Mutating a minibinder against a Myxococcota RNA polymerase sigma subunit

The target was RNA polymerase subunit sigma from Myxococcota, possibly a single domain of it.

Target sequence: MFREQGPYAHRILRRLGVHPSDVDDAFQEVFVVIHRRLGELRRRDSLRAWVYGICIRVAARHRQIRNSSREVAAEEAAEPVDPTTPVESLSEKQAREVLHTILDQLDEDKRAVFVLFELEQLEMHEVAQSLEVPVPTAYSRLRAARAEVDEAVRRYRARKEFK

Starting binder: MSFADLSPDEQREVLRRSPEGEEAFQALIRLRDEAETDEEEFEAFAAFLELLDEARERAEREMRRRRRRRRR

Predicted structure:
Amino acid sequence: MFREQGPYAHRILRRLGVHPSDVDDAFQEVFVVIHRRLGELRRRDSLRAWVYGICIRVAARHRQIRNSSREVAAEEAAEPVDPTTPVESLSEKQAREVLHTILDQLDEDKRAVFVLFELEQLEMHEVAQSLEVPVPTAYSRLRAARAEVDEAVRRYRARKEFK
Amino acid sequence: MSFADLSPDEQREVLRRSPEGEEAFQALIRLRDEAETDEEEFEAFAAFLELLDEARERAEREMRRRRRRRRR
């Protein structure tokens, strides 16, 4: 009997940078990878850290695929947006997703540490396991991520108060 | 030693014992479980960061005071 982890998995993938349109496919891929690789889980490994490691790798793949598609579209951008659609401008969508926009300013390594340690409350050794890096490396990334997030929040607040 | 000398896990444990740290944890719960709009999500996130910073500052002051007393 499995507990339903769907809402948490979708949240984690989104916070790791998976586009909303891709999150359902990414979640299904995570599930497939878990079943395929379950035999690789060692007794001493944290199950949570192992699952999050899979989420990180799946999220990176989906981001890479989407970024490649956007680069091609940008080079061929003849009609990327219908200018007669006034309700959902790109600016307004970005404002509605402020948390994810802030997290998107971090590179993948810093985002992963910040999401897992600060938001998901993993222990640092679990974060290091998920990322497959030494604990000091994860700690260094966390410090940098905190600084970048603090700055991004300050910029957002300044714009909101100005407007 | 100083607060900065603690591991990240030790720092989190110290912070969670303070009033600001407990309030930061409640903001984190709102962020994960209760926020329904982007604005609510950001408010909870910003509150979490601000309260966490306040908790760090308190911990740094308190641990600095312990070092001075030990040297006497």

All structures and changes in binding described here were computed, and none was checked by experiment.

Round 1 introduced F42→W and R56→Y into helix 3 of the starting binder, the initial template. F42 had rested against target V98, I102, V153, Y156 and R157, while R56 formed a salt bridge with target E118 near R146. The variant ranked worse. W42 lost R157, Y56 found no steady partner, and the binder's salt bridges to target K160 disappeared. The bulkier indole may have shifted the helix.

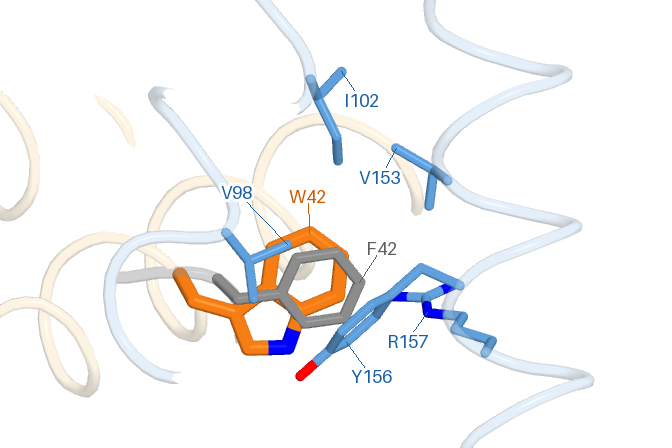
F42→W with target V98, I102, V153, Y156 and R157; the old side chain is gray, the new one orange and the target blue. In every panel, a dashed line is a polar contact in that particular model; the description keeps to bonds found in a majority of the models.

Round 2 paired A4→L, in a loop grazing target Y139, with R56→Q at the arginine bridging to target E118. Predicted affinity was essentially unchanged. L4 remained peripheral and Q56 made no lasting contact, suggesting that this salt bridge was dispensable, perhaps offset by repulsion from target R146.

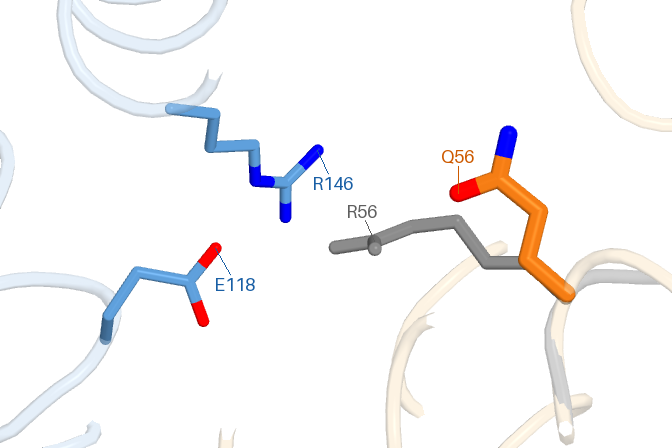
R56→Q with target E118 and R146.

Round 3 tried Q11→F in helix 1, where glutamine brushed target R146, and R32→W in helix 2, where arginine lay near target R11. The pair was expected to hurt badly. No reliable complex emerged, so the cause was uncertain, though large aromatics may fit poorly beside these charged residues.

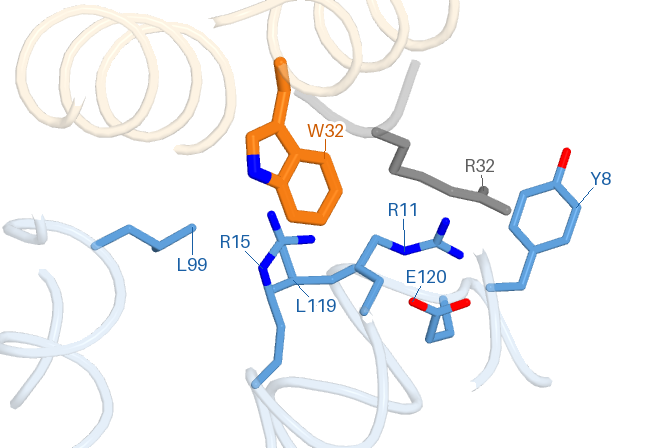
R32→W, laid onto the template's pose, near target R11, R15, L119 and E120.

In round 4, helix 3 received E43→P and L52→M. E43 had formed a salt bridge with target K160, and L52 had only skimmed target E118. Predicted affinity fell, and the binder could not be placed with confidence. Proline, lacking a backbone NH, may have disturbed the helix.

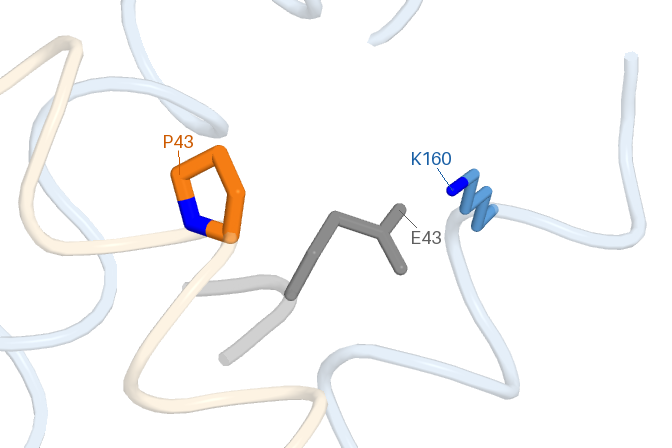
E43→P with target K160.

Round 5 combined L28→R, at a helix 2 leucine lying against target L119 and Q121, with E39→H, at a helix 3 glutamate paired with target K160. This was expected to be a weaker binder. R28 kept the same neighbours, H39 had no stable partner, and binder F42 lost target I102. Placing a charge against L119 may have been costly.

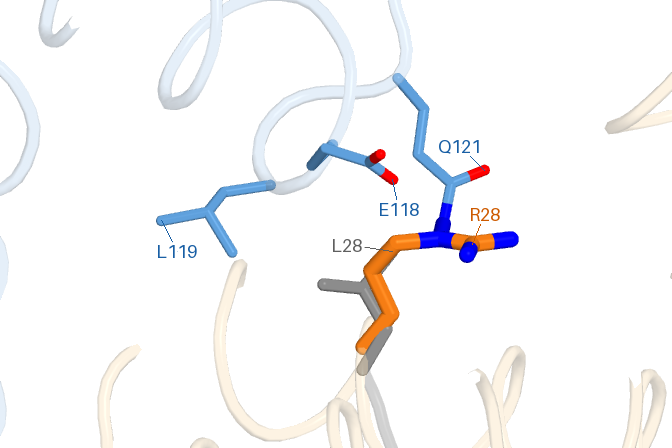
L28→R with target E118, L119 and Q121.

Round 6 made E39→N and R56→F, at the residues bridging to target K160 and E118 respectively. It ranked far worse and gave no trustworthy pose. Since glutamine had been tolerated at 56, an aromatic ring in these charged surroundings was a plausible culprit, though not an isolated one.

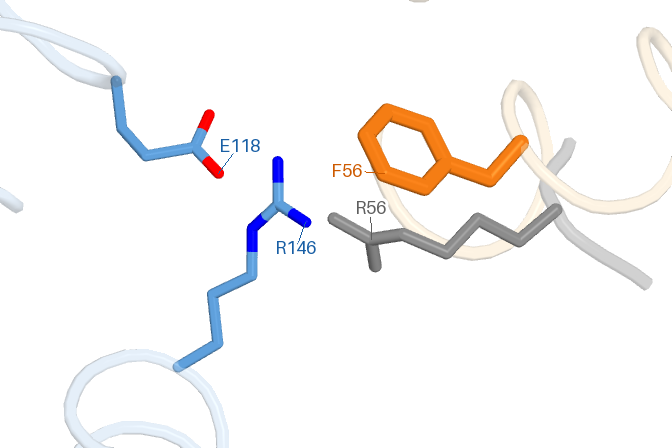
R56→F with target E118 and R146.

Round 7 tested D33→A, at a helix 2 residue just reaching target Y8, and F45→Y in helix 3. F45 had nestled among target L99, I102, F114, L119, V149 and V153. The mutations were expected to hurt, and the docking became uncertain. So hydrophobic a pocket probably offered a hydroxyl no partner.

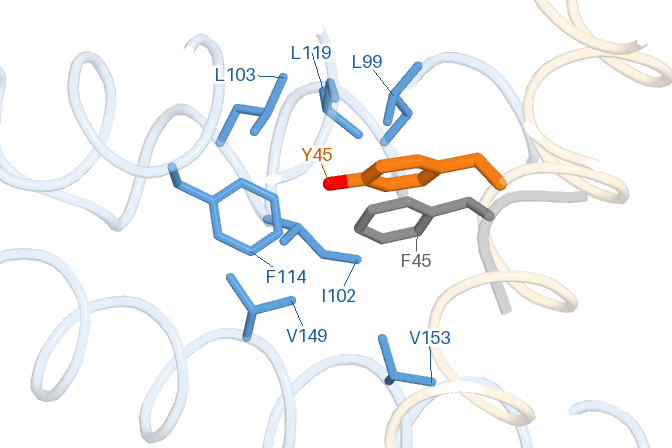
F45→Y with target L99, I102, F114, L119, V149 and V153.

Round 8 brought E39→D, shortening the partner of target K160, and F48→Y, at a helix 3 ring lying against target E118. The ranking hardly moved. Y48 hydrogen-bonded to E118, while the salt bridges to both E118 and K160 vanished. Either the changes cancelled or these links mattered little.

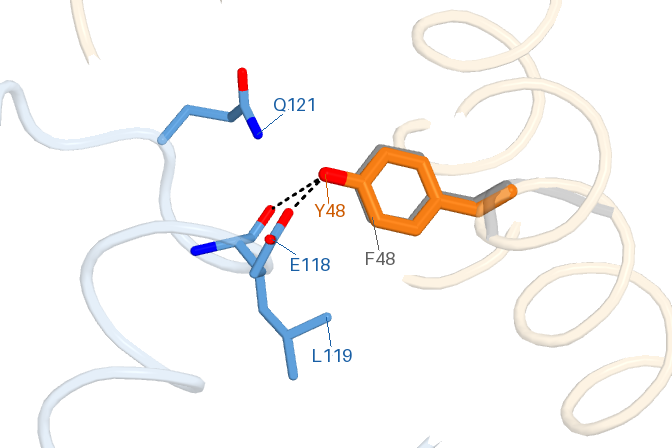
F48→Y with target E118, L119 and Q121.

Round 9 joined L6→F, in the loop skirting target Y139, to E50→S, at a helix 3 glutamate paired with target R157. Predicted affinity held about level. Both new residues made only glancing contact, so this salt bridge too appeared expendable.

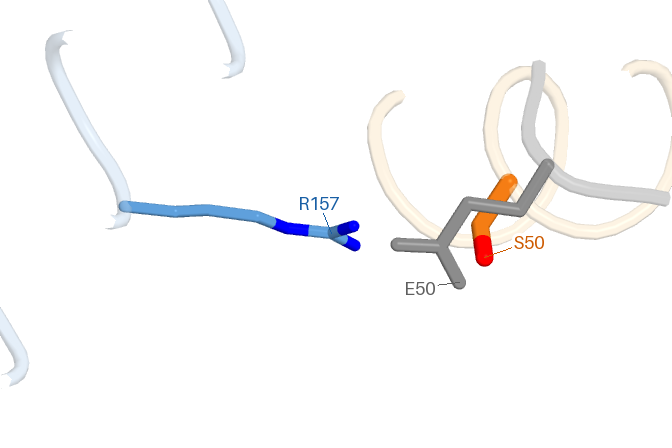
E50→S with target R157.

Round 10 made L28→M, beside target L119 and Q121, and F42→L, on the patch around target V98, I102 and Y156. The design ranked worse, with no dependable pose to explain why. Both residues stayed hydrophobic, so shape may have mattered.

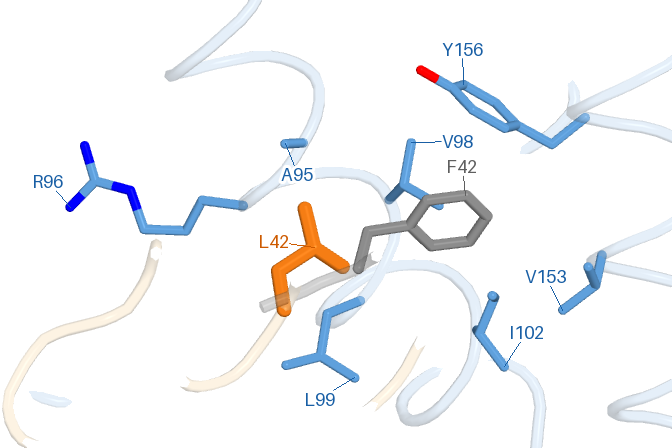
F42→L with target V98, I102, V153 and Y156.

Round 11 took F42→A on that same patch, together with P8→R in helix 1, where proline sat against target F117, M124, Y139 and L142. Predicted affinity fell sharply, and no convincing complex formed in the model. Putting a charge into one hydrophobic site while trimming another contact may have loosened both helices.

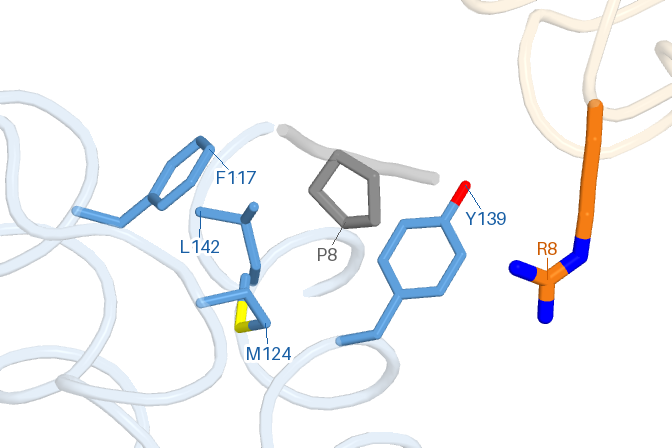
P8→R, laid onto the template's pose, with target F117, M124, Y139 and L142.

Round 12 altered helix 2 with F25→Y and L31→F. F25 had no steady target contact, and L31 only just reached target R15, L99 and L119. The variant ranked better and became the template. Y25 still made no lasting contact, whereas F31 settled against all of those residues, so the larger ring probably filled space that leucine had left open.

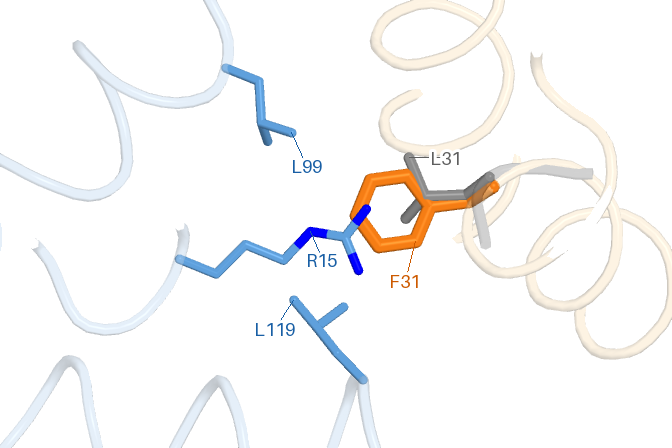
L31→F with target R15, L99 and L119.

Round 13 tried R32→V and D38→Q. The backbone of R32 had hydrogen-bonded to target R11, and D38, in helix 3, had leaned on target R96. A much weaker binder was expected, and its position was unresolved. Valine's poor helix propensity or the loss of an acid beside R96 could have contributed.

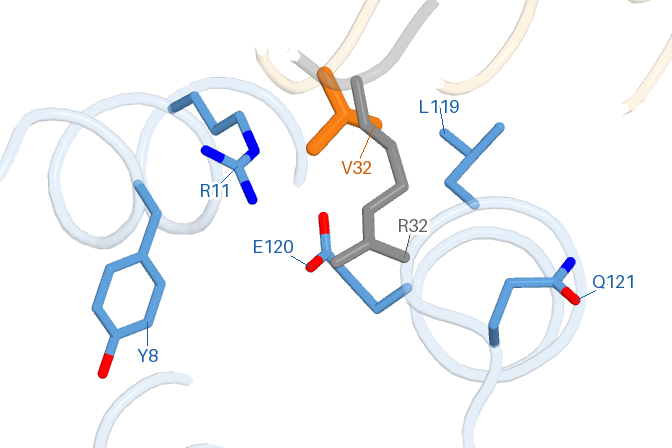
R32→V with target R11, L119 and E120.

Round 14 combined L6→I, at the fringe of target Y139, with L49→Y in helix 3, where leucine lightly touched target F114, V149, D150 and V153. Predicted affinity fell. I6 stayed marginal, while Y49 lay against V149 and V153 and hydrogen-bonded to D150. These added contacts did not explain the loss.

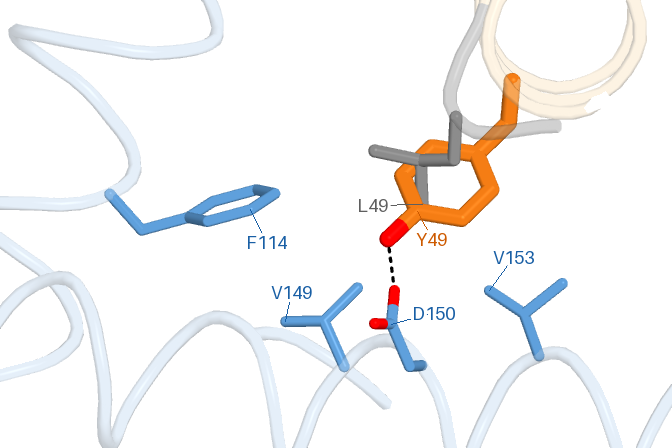
L49→Y with target F114, V149, D150 and V153.

Round 15 introduced E39→R and D53→I in helix 3. E39 by then only brushed target A95 and K160, and D53 faced the like charge of target D150. The pair was expected to help and was carried forward. R39 merely grazed A95, but I53 fitted against D150 and V153, and binder F42 gained target A95 and L99. Exchanging repulsion for nonpolar contact seemed the likelier source of the gain.

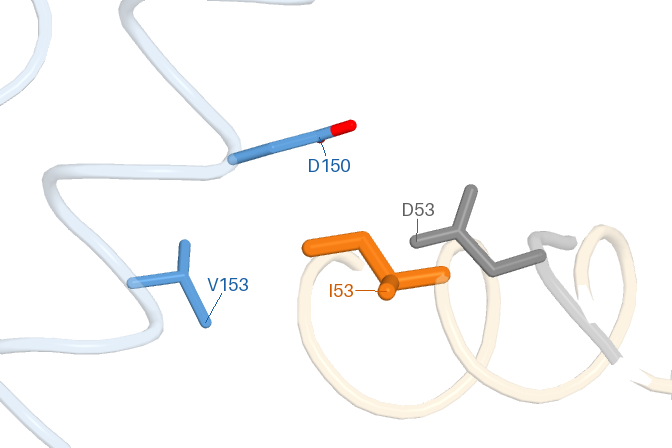
D53→I with target D150 and V153.

Round 16 made R32→Q, where arginine hydrogen-bonded to the backbone of target L119, and A46→M, where a helix 3 alanine touched target Y156. Predicted affinity rose, making this the new template. Q32 kept that bond, added one to target E120, and lay against L119 and target R11, bonding to the latter through its own backbone. M46 extended to target I102 and V153. Removing a positive charge near R11 and filling hydrophobic space could both have helped.

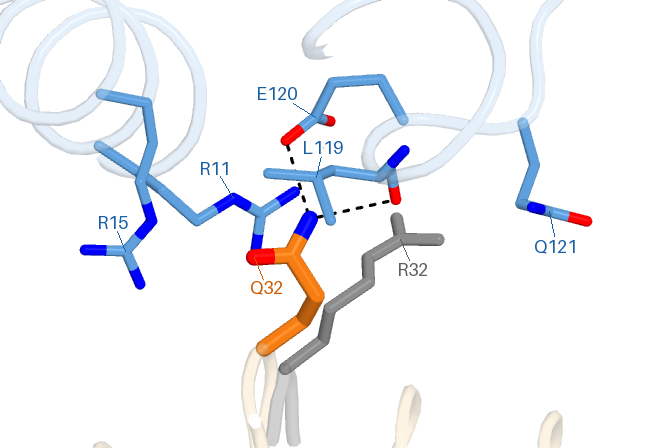
R32→Q with target R11, L119 and E120.

Round 17 paired E41→Y with the reversion I53→D. E41, in helix 3, had formed a salt bridge with target R15 and touched L99; I53 had covered target D150 and V153. The result ranked far worse. Y41 found no stable partner, D53 again confronted D150, and binder F31 lost L99. Both the broken bridge and the restored repulsion probably counted.

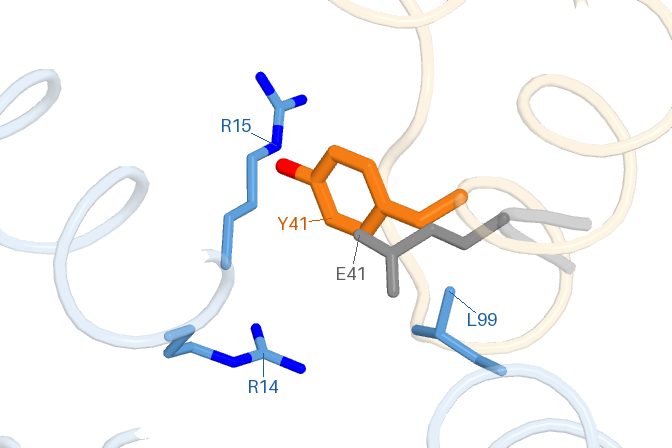
E41→Y with target R14, R15 and L99.

Round 18 tested P8→W, in the site formed by target F117, M124, Y139 and L142, and the reversion F31→L, beside target R15, L99 and L119. This was expected to weaken binding. W8 reached target R143 and R146 but left M124, and L31 retained only R15. That was consistent with a benefit from F31, though tryptophan may have shared the blame.

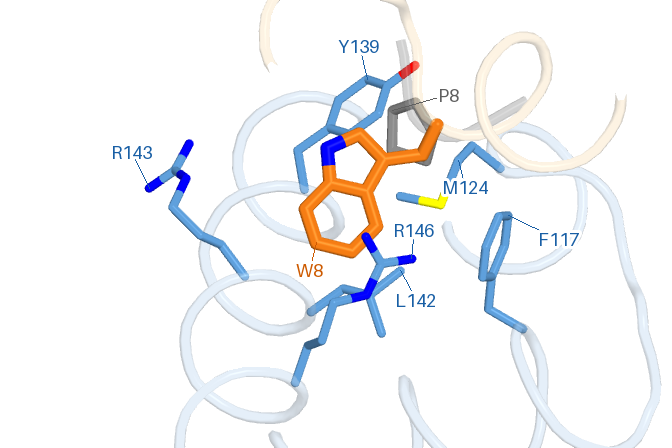
P8→W with target F117, M124, Y139, L142, R143 and R146.

Round 19 made R39→L and F42→N. R39 had touched target V87 and bonded through its backbone to E92, and F42 had contacted target V87, A95, V98, L99 and Y156. The variant ranked about the same, so the template stayed. L39 only skimmed A95, while N42 hydrogen-bonded to the backbone of target R96, V98 and L99. Those bonds may have compensated for the ring, as may new contacts from binder F45 and M46.

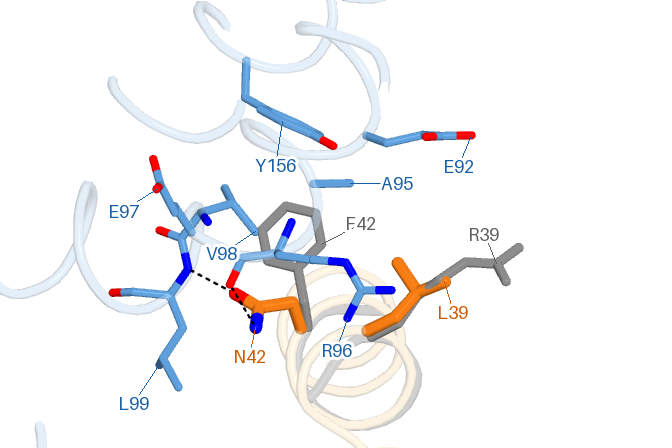
F42→N and R39→L with target E92, A95, R96, V98, L99 and Y156.

The best design was the round 16 template, carrying F25→Y, L31→F, R32→Q, E39→R, A46→M and D53→I. It ranked far better than the start, with a confidently predicted interface.

Final binder: MSFADLSPDEQREVLRRSPEGEEAYQALIRFQDEAETDREEFEAFMAFLELLIEARERAEREMRRRRRRRRR

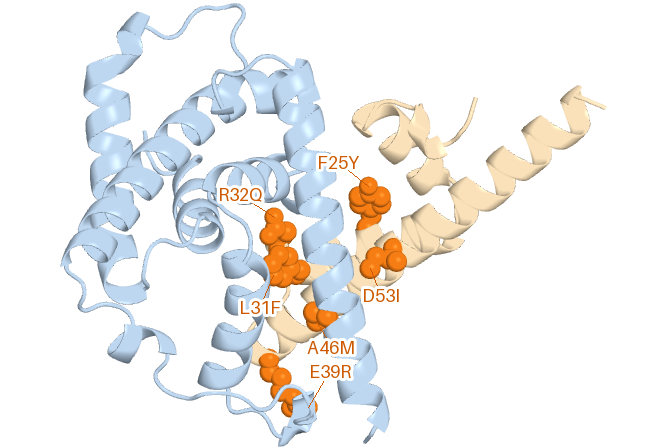
The final complex, with the target pale blue, the binder pale orange and the mutated side chains as orange spheres.

For this target, the predictions favored well-fitted hydrophobic side chains: binder F45 and M46 on the surface spanning target L99, I102, V153 and Y156, L28 and F31 against target L119, and P8 against target F117, M124 and Y139. Position 42 accepted phenylalanine or, in the later template, a backbone-bonding asparagine. Around this core they favored glutamine at binder 32 near target R11 and E120, glutamate at 41 opposite target R15, and isoleucine at 53 beside target D150. Binder R12, never varied, hydrogen-bonded to the target backbone at F117, Q121 and L122.

The predictions argued against an acid at 53, arginine at 8 or 28, proline at 43, tyrosine at 45 or 49, and aromatics at 32, 41 or 56. The starting salt bridges to target E118, R157 and K160 seemed optional. Because mutations always came in pairs, each single-position preference remained an inference.